# Tuning a two-helix minibinder against a PadR-family regulator

The target was a protein annotated as containing the N-terminal domain of a PadR transcription regulator. Its binding site combined largely hydrophobic helical surfaces with neighbouring loops, and the binder was a 70-residue design with two helices. All outcomes here are predictions drawn from modelled target–binder complexes, and neither structures nor binding were measured.

Target sequence: MTHKTFVLGKKLSPIELLILLQLKRKPMYGYEIIKELKKVFEGVWEPKTGTIYPALRRLETRGLIKTELIEDREHYYLTEKGEKVLLENLEFVERSLHFAEKYYQWVSWHLPPPVKEKMLRRVVEGEPPILFWPFSLMHLIRELEDKKAKLEMLKMIRNAIKKKLDYIDSKIAELEKEV

Starting binder: KLTPEQIDFAGFLAFLFNAMAIKYYAEAIKLDDDDDDDDNEEESKENRELAMEYFRLAFSIIRILIDSLQ

Predicted complex (target, then binder):
Amino acid sequence: MTHKTFVLGKKLSPIELLILLQLKRKPMYGYEIIKELKKVFEGVWEPKTGTIYPALRRLETRGLIKTELIEDREHYYLTEKGEKVLLENLEFVERSLHFAEKYYQWVSWHLPPPVKEKMLRRVVEGEPPILFWPFSLMHLIRELEDKKAKLEMLKMIRNAIKKKLDYIDSKIAELEKEV
Amino acid sequence: KLTPEQIDFAGFLAFLFNAMAIKYYAEAIKLDDDDDDDDNEEESKENRELAMEYFRLAFSIIRILIDSLQ
């Protein structure tokens, strides 16, 4: 057995990632996993049963989930190994926030001017898309239980927004001299 | 038409999938810079394929979100 097998044991496809996220909440039957994914992604993306059950088998073979028969139906559980692999992948997502921001800046820089203007117009004139802000900040703040931590986070966000507003004001003043 | 809660969650998923795409792409580049082993070339290809799978999903969600905001 090679080091490659251990590395592959940490890789998660999109379907595998979503299955582990679902099972982190609670154990589920296979049909429940499919039903919850369809409900959550209604109108956005629809996973097929032909994709989900092979993914469950792969996750079980890798020891990331286990199966128990309850009343003659397969019930899936996240294992300790599965939880560790899931949390390690999510830890990378957190570290990737900074890189993702720079990546979006790079892509925006290289877009043709007509496309760039169209995208900016939708962001400015439409309802603020969550994608323009890294996350739903109010959702994350709502999940904090410590009122002192919540207040401190709100103050930090307020100060960050004020700095961005000051920057935008200075750029407006510069451009007004030129037009 | 998506609800505000669906928009919030879809936005989170698009970010999550894009972050995973960047993760696997960065690992593929690291493997390409290591010129010691042919096995690295195959693993780099696998990482690029996973990155593309995540990116396509993130892009599809972003497109639907943009269309839903009109």
């Amino acid at each position: 057995m090679t080091h490659k097998t251990f590395v592959l044991g940490k890789k998660l496809s999109p379907i595998e990632l979503l299955i582990l996220l679902q099972l982190k909440r609670k154990p589920m039957y296979g049909y429940e996993i499919i039903k919850e994914l369809k409900k959550v992604f209604e109108g956005v993306w629809e996973p097929k049963t032909g994709t989900i059950y092979p993914a469950l088998r792969r996750l079980e073979t890798r020891g990331l989930i286990k199966t128990e028969l309850i009343e003659d139906r397969e019930h899936y559980y996240l294992t300790e190994k599965g939880e560790k692999v899931l949390l390690e992948n999510l830890e990378f997502v957190e570290r990737s926030l900074h890189f993702a921001e720079k990546y979006y800046q790079w892509v925006s820089w290289h877009l043709p001017p007509p496309v760039k203007e169209k995208m900016l117009r939708r962001v400015v004139e439409g309802e603020p898309p969550i994608l323009f802000w890294p996350f739903s900040l109010m959702h994350l703040i709502r999940e904090l239980e410590d009122k002192k931590a919540k207040l401190e986070m709100l103050k930090m966000i307020r100060n960050a927004i004020k700095k961005k507003l000051d920057y935008i004001d200075s750029k407006i003043a510069e451009l007004e001299k030129e037009v | 038409k998506l609800t505000p809660e669906q928009i919030d969650f879809a936005g989170f998923l698009a970010f999550l999938f894009n972050a995973m795409a960047i993760k696997y792409y960065a690992e593929a580049i690291k493997l390409d810079d290591d010129d010691d082993d042919d096995d690295n070339e195959e693993e780099s290809k696998e990482n690029r394929e996973l990155a593309m799978e995540y990116f396509r999903l993130a892009f599809s969600i972003i497109r639907i979100l943009i269309d839903s905001l009109q």

Binder helix 1 ran across target V40, F41 and the stretch from F92 to Y104. Helix 2 lay along target K11 to P14 and reached V44 and W45. A script chose the mutations, applying each set to the current lead. Mutated positions always belong to the binder.

## Round 1: I22->L

Binder I22, in helix 1, rested against target F99, A100 and Y103. With leucine there, the modelled interface improved, and this became the current lead. The binder settled differently, with L22 meeting target Y103 and Y104. Moving the branch point away from the backbone probably suited this aromatic surface, and leucine is also the better helix former.

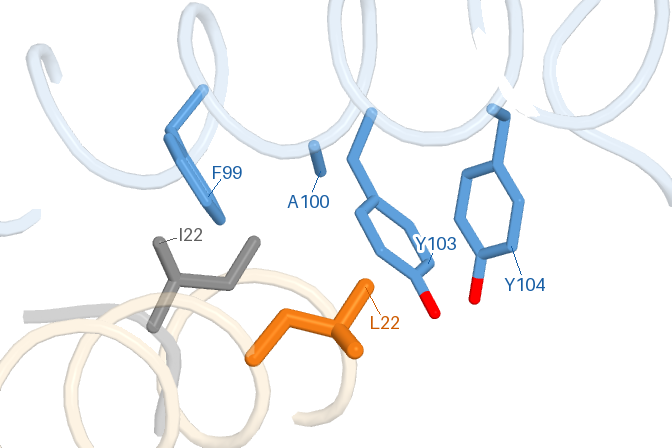
I22->L beside target F99, A100, Y103 and Y104, with the old side chain gray, the new one orange and target residues blue. In every panel, a dashed line is a polar contact in that particular model; the text follows the consensus of the predictions, so the two can differ.

## Round 2: L22->I/Y54->F/L65->F

Binder L22 touched target Y103 and Y104. In helix 2, Y54 hydrogen-bonded to the target L12 backbone and lay against S13 and P14, while L65 had no lasting contact.

Computed binding dropped sharply, and the variant could not be placed reliably. The starting design had accommodated I22, so I suspected the missing Y54 hydroxyl, although the bulkier F65 could have contributed.

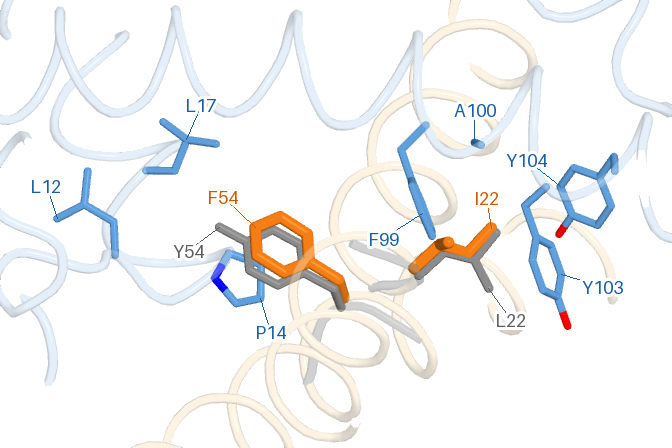
Y54->F and L22->I overlaid on the earlier pose, near target L12, P14, Y103 and Y104.

## Round 3: F9->Q/F12->W/L57->M

In helix 1, F9 contacted target V40 and H139, and F12 grazed P134. Binder L57, in helix 2, touched target P14 and W45.

The variant was predicted to bind about as well, so the lead stood. Q9 kept only target H139, M57 kept only W45, and W12 leaned on P134. Binder L69 also reached target W133, so gains may have offset losses.

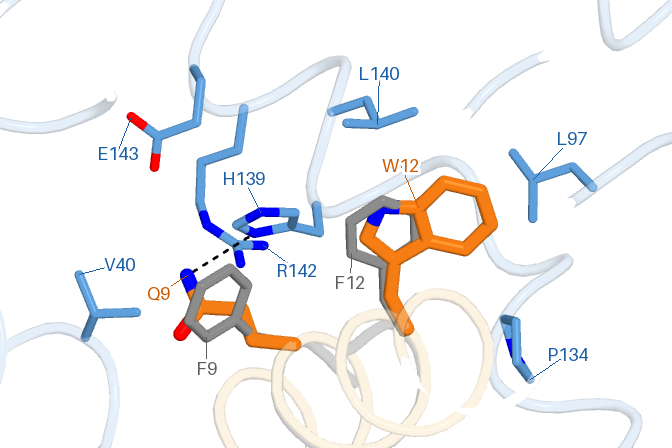
F12->W and F9->Q with target V40, P134 and H139.

## Round 4: F9->Y/F12->A/A19->G

Again F9 lay against target V40 and H139, with F12 brushing P134. Binder A19, midway along helix 1, sat against target S96 and L97.

The modelled interface deteriorated badly, leaving no trustworthy pose. Glycine removes a contacting methyl group and loosens a helix, making it a plausible culprit, but the other mutations could not be cleared.

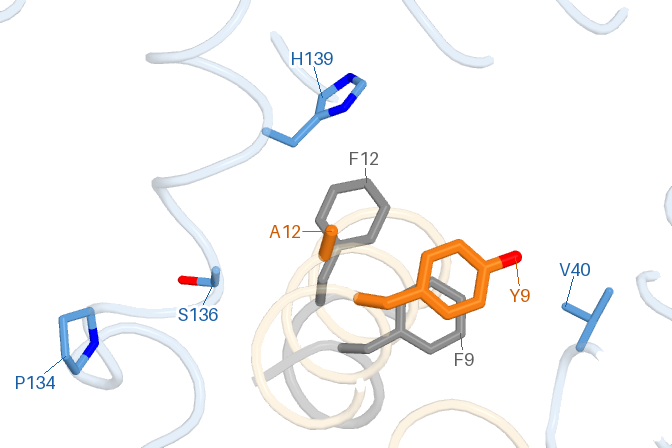
F9->Y and F12->A near target V40, P134 and H139.

## Round 5: F9->L/Y54->L/I64->V

Besides F9 at target V40 and H139, this round changed Y54, bonded to the target L12 backbone, and I64, which touched target V44 from late in helix 2.

Computed binding went down. L9 retained target V40 and V64 retained V44, but L54 touched only P14. Leucine cannot supply tyrosine's hydrogen bond, which may explain part of the decline.

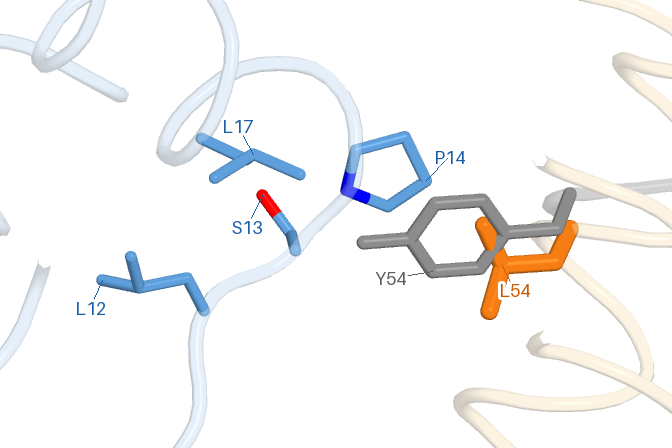
Y54->L against target L12, S13, P14 and L17.

## Round 6: K23->M/Y24->V/L57->M

In helix 1, K23 stretched across target F92, S96 and F99, and Y24 met target K11 and F92. Binder L57 touched target P14 and W45.

The modelled interface was essentially no better or worse, and the lead was kept. M23 preserved lysine's partners, suggesting that a long aliphatic chain mattered more than charge. V24 held only target F92, while M57 touched I15 and W45. Binder E27 gained a salt bridge to target K11, perhaps balancing contacts lost elsewhere.

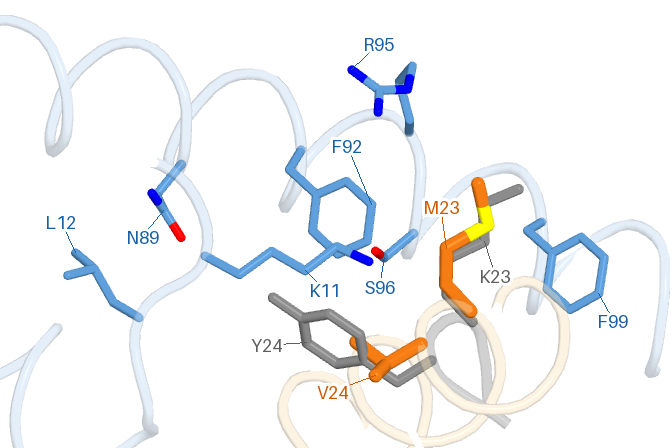
K23->M and Y24->V with target K11, F92, S96 and F99.

## Round 7: E46->A/E53->L

Both glutamates sat in helix 2, where E46 formed a salt bridge with target K11 and E53 rested on target P14.

This pair was predicted to bind worse. A46 made no lasting contact, and L53 stayed on target P14. The binder moved, and its N-terminal end lost contact with target E42 to V44. Removing acidic residues near target K11 was a possible cause.

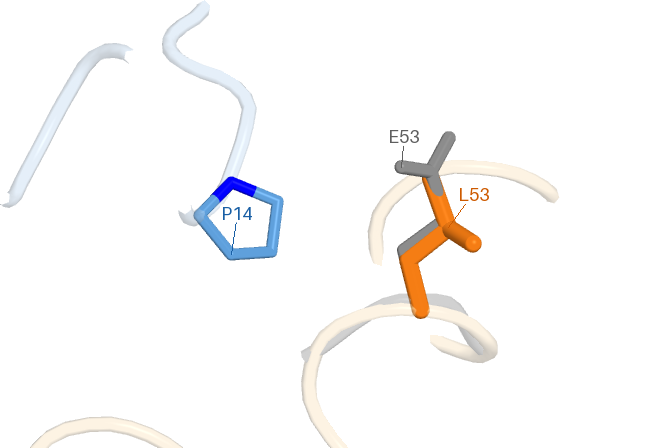
E53->L at target P14, with the old binder overlaid on the new pose.

## Round 8: G11->K/L16->T

Within helix 1, G11 only skimmed target P134, whereas L16 contacted target V93 and L97.

Computed binding went up, and both mutations were carried forward. K11 of the binder had no consistent partner, and T16 touched only target L97, so contacts did not explain the gain. Replacing glycine may have steadied the helix.

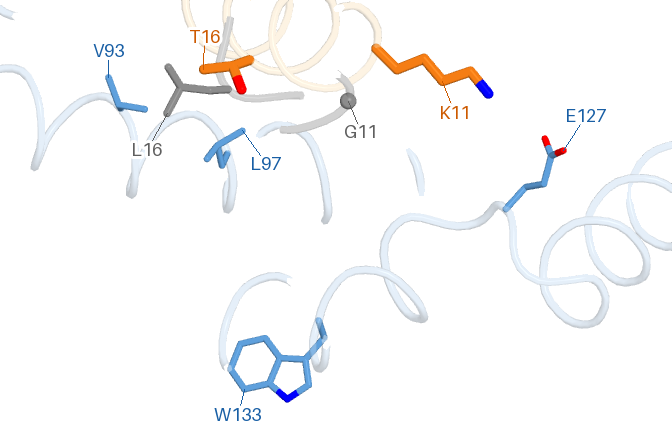
L16->T and G11->K near target V93, L97, E127 and W133.

## Round 9: K11->Y/D34->E/M52->A

Binder K11 and D34, in helix 1, and M52, in helix 2, all lacked persistent target contacts.

Computed binding hardly moved, and the lead remained. Y11 reached target I130, while E34 and A52 stayed unengaged. An added aromatic contact at this edge apparently offered little.

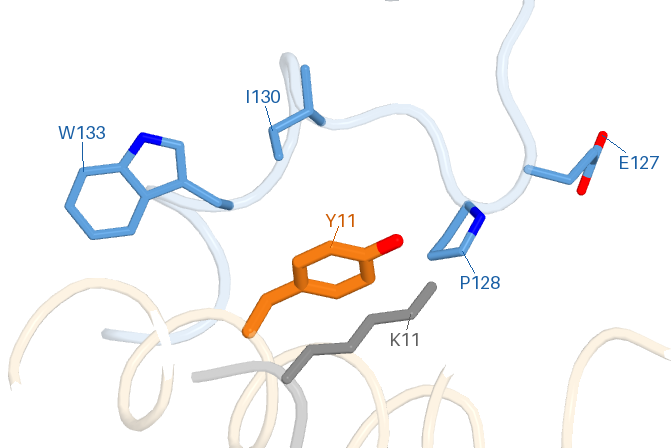
K11->Y near target E127, P128, I130 and W133.

## Round 10: F15->Y/E27->D/N47->D

In helix 1, F15 lay against target L97, A100 and Y104, and E27 had no regular partner. In helix 2, N47 hydrogen-bonded to target K11.

The modelled interface improved, making this the current lead. Y15 kept target L97 and Y104, D27 brushed F92, and D47 formed a salt bridge with target K11. That charge pairing was an attractive explanation, though no variant isolated it.

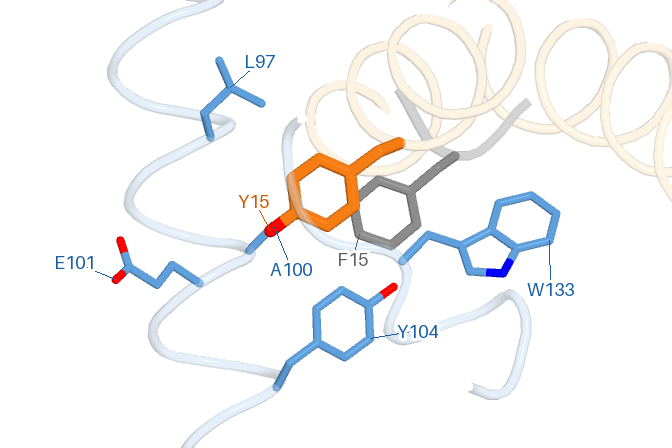
F15->Y among target L97, A100, E101, Y104 and W133.

## Round 11: E49->D/Y54->K

Binder E49, in helix 2, made no sustained contact. Y54 hydrogen-bonded to the backbone of target L12 and S13 and covered S13 and P14.

The variant was predicted to bind far worse, with no dependable placement. Lysine lacks both ring and hydroxyl, and would bring positive charge near target K11. Phenylalanine, leucine and lysine had now all appeared here in losing variants, implicating Y54 despite the accompanying mutations.

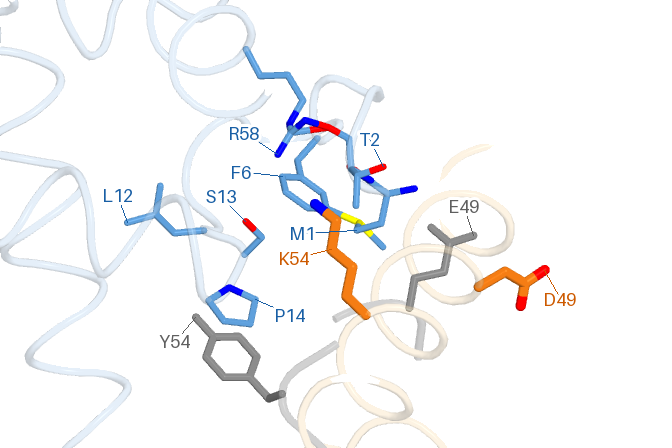
Y54->K and E49->D overlaid on the earlier pose, near target L12, S13, P14 and R58.

## Round 12: L50->W/L57->Y

Along helix 2, L50 touched target K11 and S13, and L57 touched target W45.

Computed binding fell. W50 added target L12 and Y57 added P14, but binder E43 lost its salt bridge to target K11. The larger rings may have crowded the loop and disturbed that pairing.

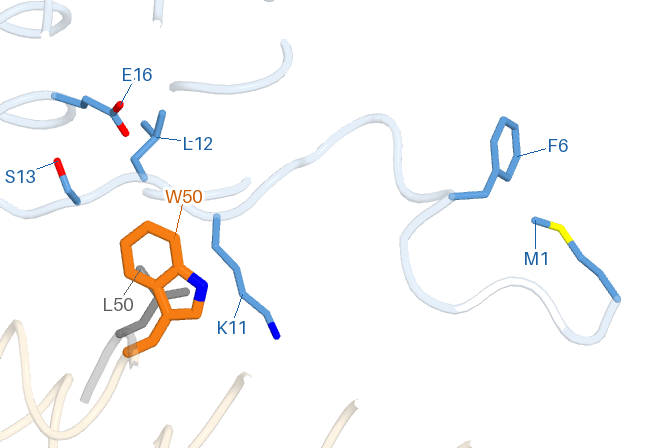
L50->W beside target F6, K11, L12 and S13.

## Round 13: E42->G/I61->Y

Binder E42, early in helix 2, had no stable contact, while I61 farther along rested on target V44.

The modelled interface deteriorated. G42 remained unengaged and Y61 reached target F41 as well as V44, but binder L57 lost target W45 and binder Y15 lost target Y104. Tyrosine may have wedged the surfaces apart, or glycine may have weakened the helix.

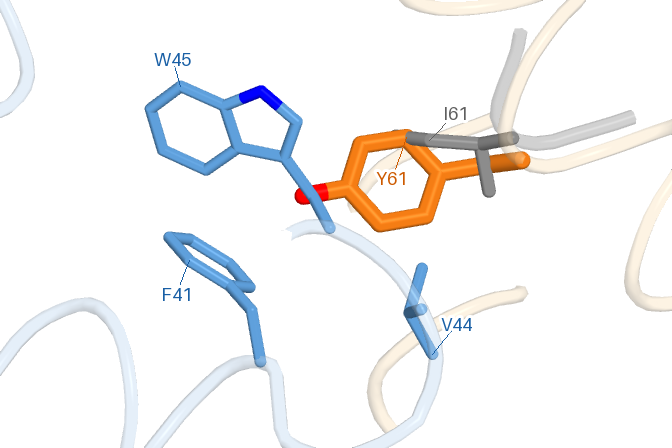
I61->Y with target F41, V44 and W45.

## Round 14: A19->I/E43->H/E46->I

Binder A19 sat against target S96 and L97. In helix 2, E43 paired with target K11, and E46 lightly touched target L8 and K11.

The result was predicted to bind worse. H43 lost the salt bridge, and I46 met target K4 and L8. I19 added target A100, but binder Y15, T16 and M20 each lost a contact. Extra bulk at position 19 perhaps lifted helix 1, compounding the loss of charge.

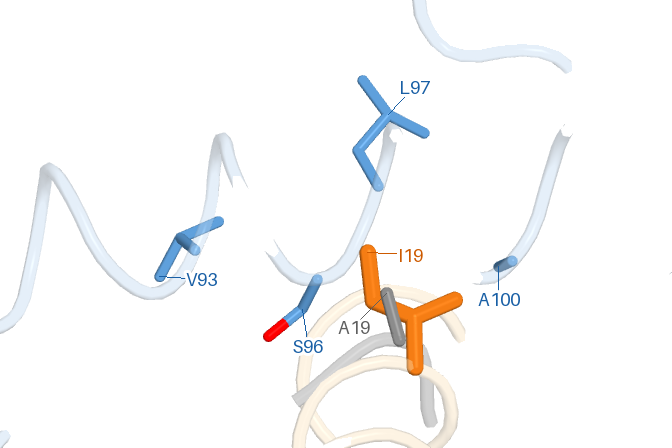
A19->I against target V93, S96, L97 and A100.

## Round 15: K23->T/D47->W

Binder K23 spanned target F92, S96 and F99, and D47 was paired with target K11.

Computed binding declined. T23 kept target F92 and hydrogen-bonded to S96 but, unlike methionine earlier, missed F99. W47 lay against target K11, which lost its salt bridges to binder positions 43 and 47. Shorter reach and lost charge could both have mattered.

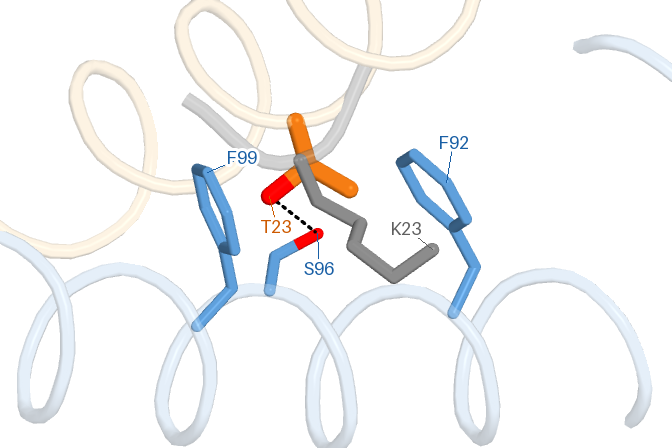
K23->T with target F92, S96 and F99.

## Round 16: L13->A/E53->Q/I64->V

In helix 1, L13 contacted target F41. In helix 2, E53 touched target P14 and I64 touched V44.

This combination was predicted to bind better and became the current lead. Q53 and V64 kept the same partners. A13 only grazed target F41, which binder F17 now contacted, so trimming leucine may have made room. Credit remained uncertain, especially as I64->V had also appeared in a losing variant.

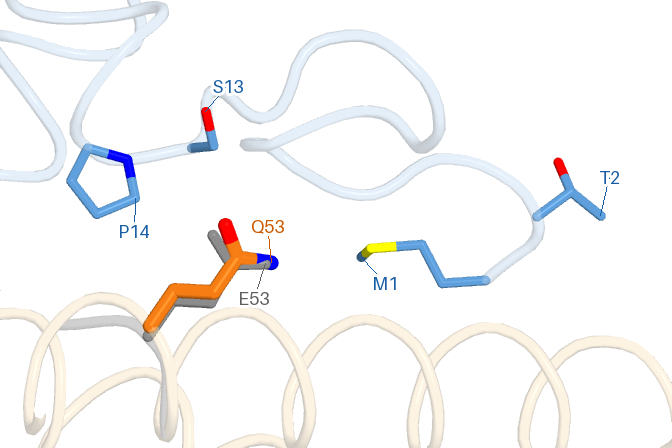
E53->Q near target M1, T2, S13 and P14.

## Round 17: K30->Q/F59->G

Neither K30 in helix 1 nor F59 in helix 2 engaged the target consistently.

The modelled interface held roughly level, and the lead stayed. The replacements were equally unengaged, though binder F12 lost target H139 and binder L22 lost target F99. Glycine was evidently not always costly away from the interface.

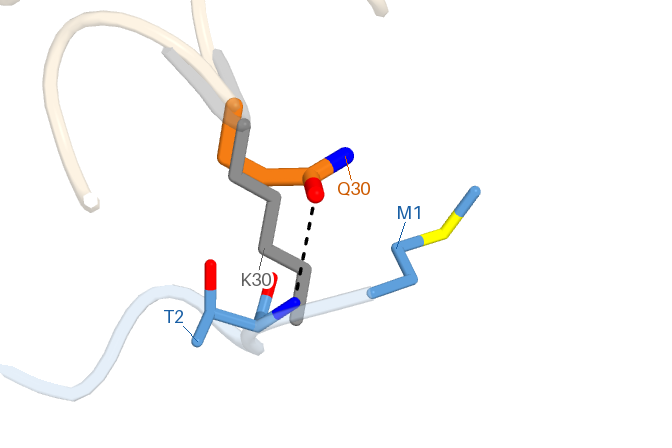
K30->Q near target M1 and T2.

## Round 18: P4->Q/F12->S/S60->T

In helix 1, P4 lacked a lasting partner and F12 touched target H139 and L140. Binder S60, in helix 2, skimmed target W45.

Computed binding was about unchanged, and the mutations were not kept. Q4 and T60 behaved like their predecessors, while S12 met target F135. With both serine and tryptophan tolerated, position 12 seemed permissive, making F12->A a less likely cause of the round 4 collapse.

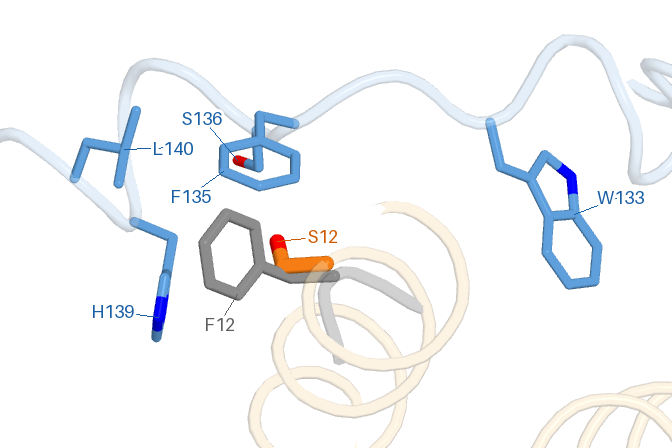
F12->S near target W133, F135, H139 and L140.

## The resulting design

The best design came from round 16 and carried G11->K/L13->A/F15->Y/L16->T/I22->L/E27->D/N47->D/E53->Q/I64->V. It was predicted to bind far better than the start, with a confidently modelled interface.

Final binder: KLTPEQIDFAKFAAYTFNAMALKYYADAIKLDDDDDDDDNEEESKEDRELAMQYFRLAFSIIRVLIDSLQ

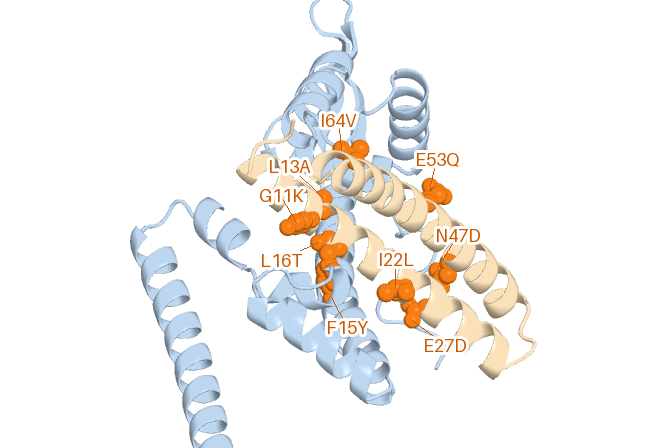
The final complex, with the target pale blue, the binder pale orange and side chains differing from the start as orange spheres.

## What this target wants from a binder

On helix 2, the predictions favored tyrosine at 54, with its ring against target P14 and its hydroxyl available to the L12 and S13 backbone. They also favored acidic residues around target K11, particularly binder E43 and D47, and aliphatic side chains at 50, 57, 61 and 64 along the path from target K11 to V44 and W45.

On helix 1, they favored alanine at 19 against target S96 and L97, leucine at 22 near F99 and Y104, and a long chain at 23 spanning F92 to F99. Binder F9, Y15, F17 and M20 supplied further hydrophobic contact.

Only I22->L was tested alone, so the other preferences were inferred from combinations. On that evidence, the predictions argued against replacing Y54, removing the acids near target K11, putting glycine or bulk at 19, and forcing large aromatics into 50, 57 or 61.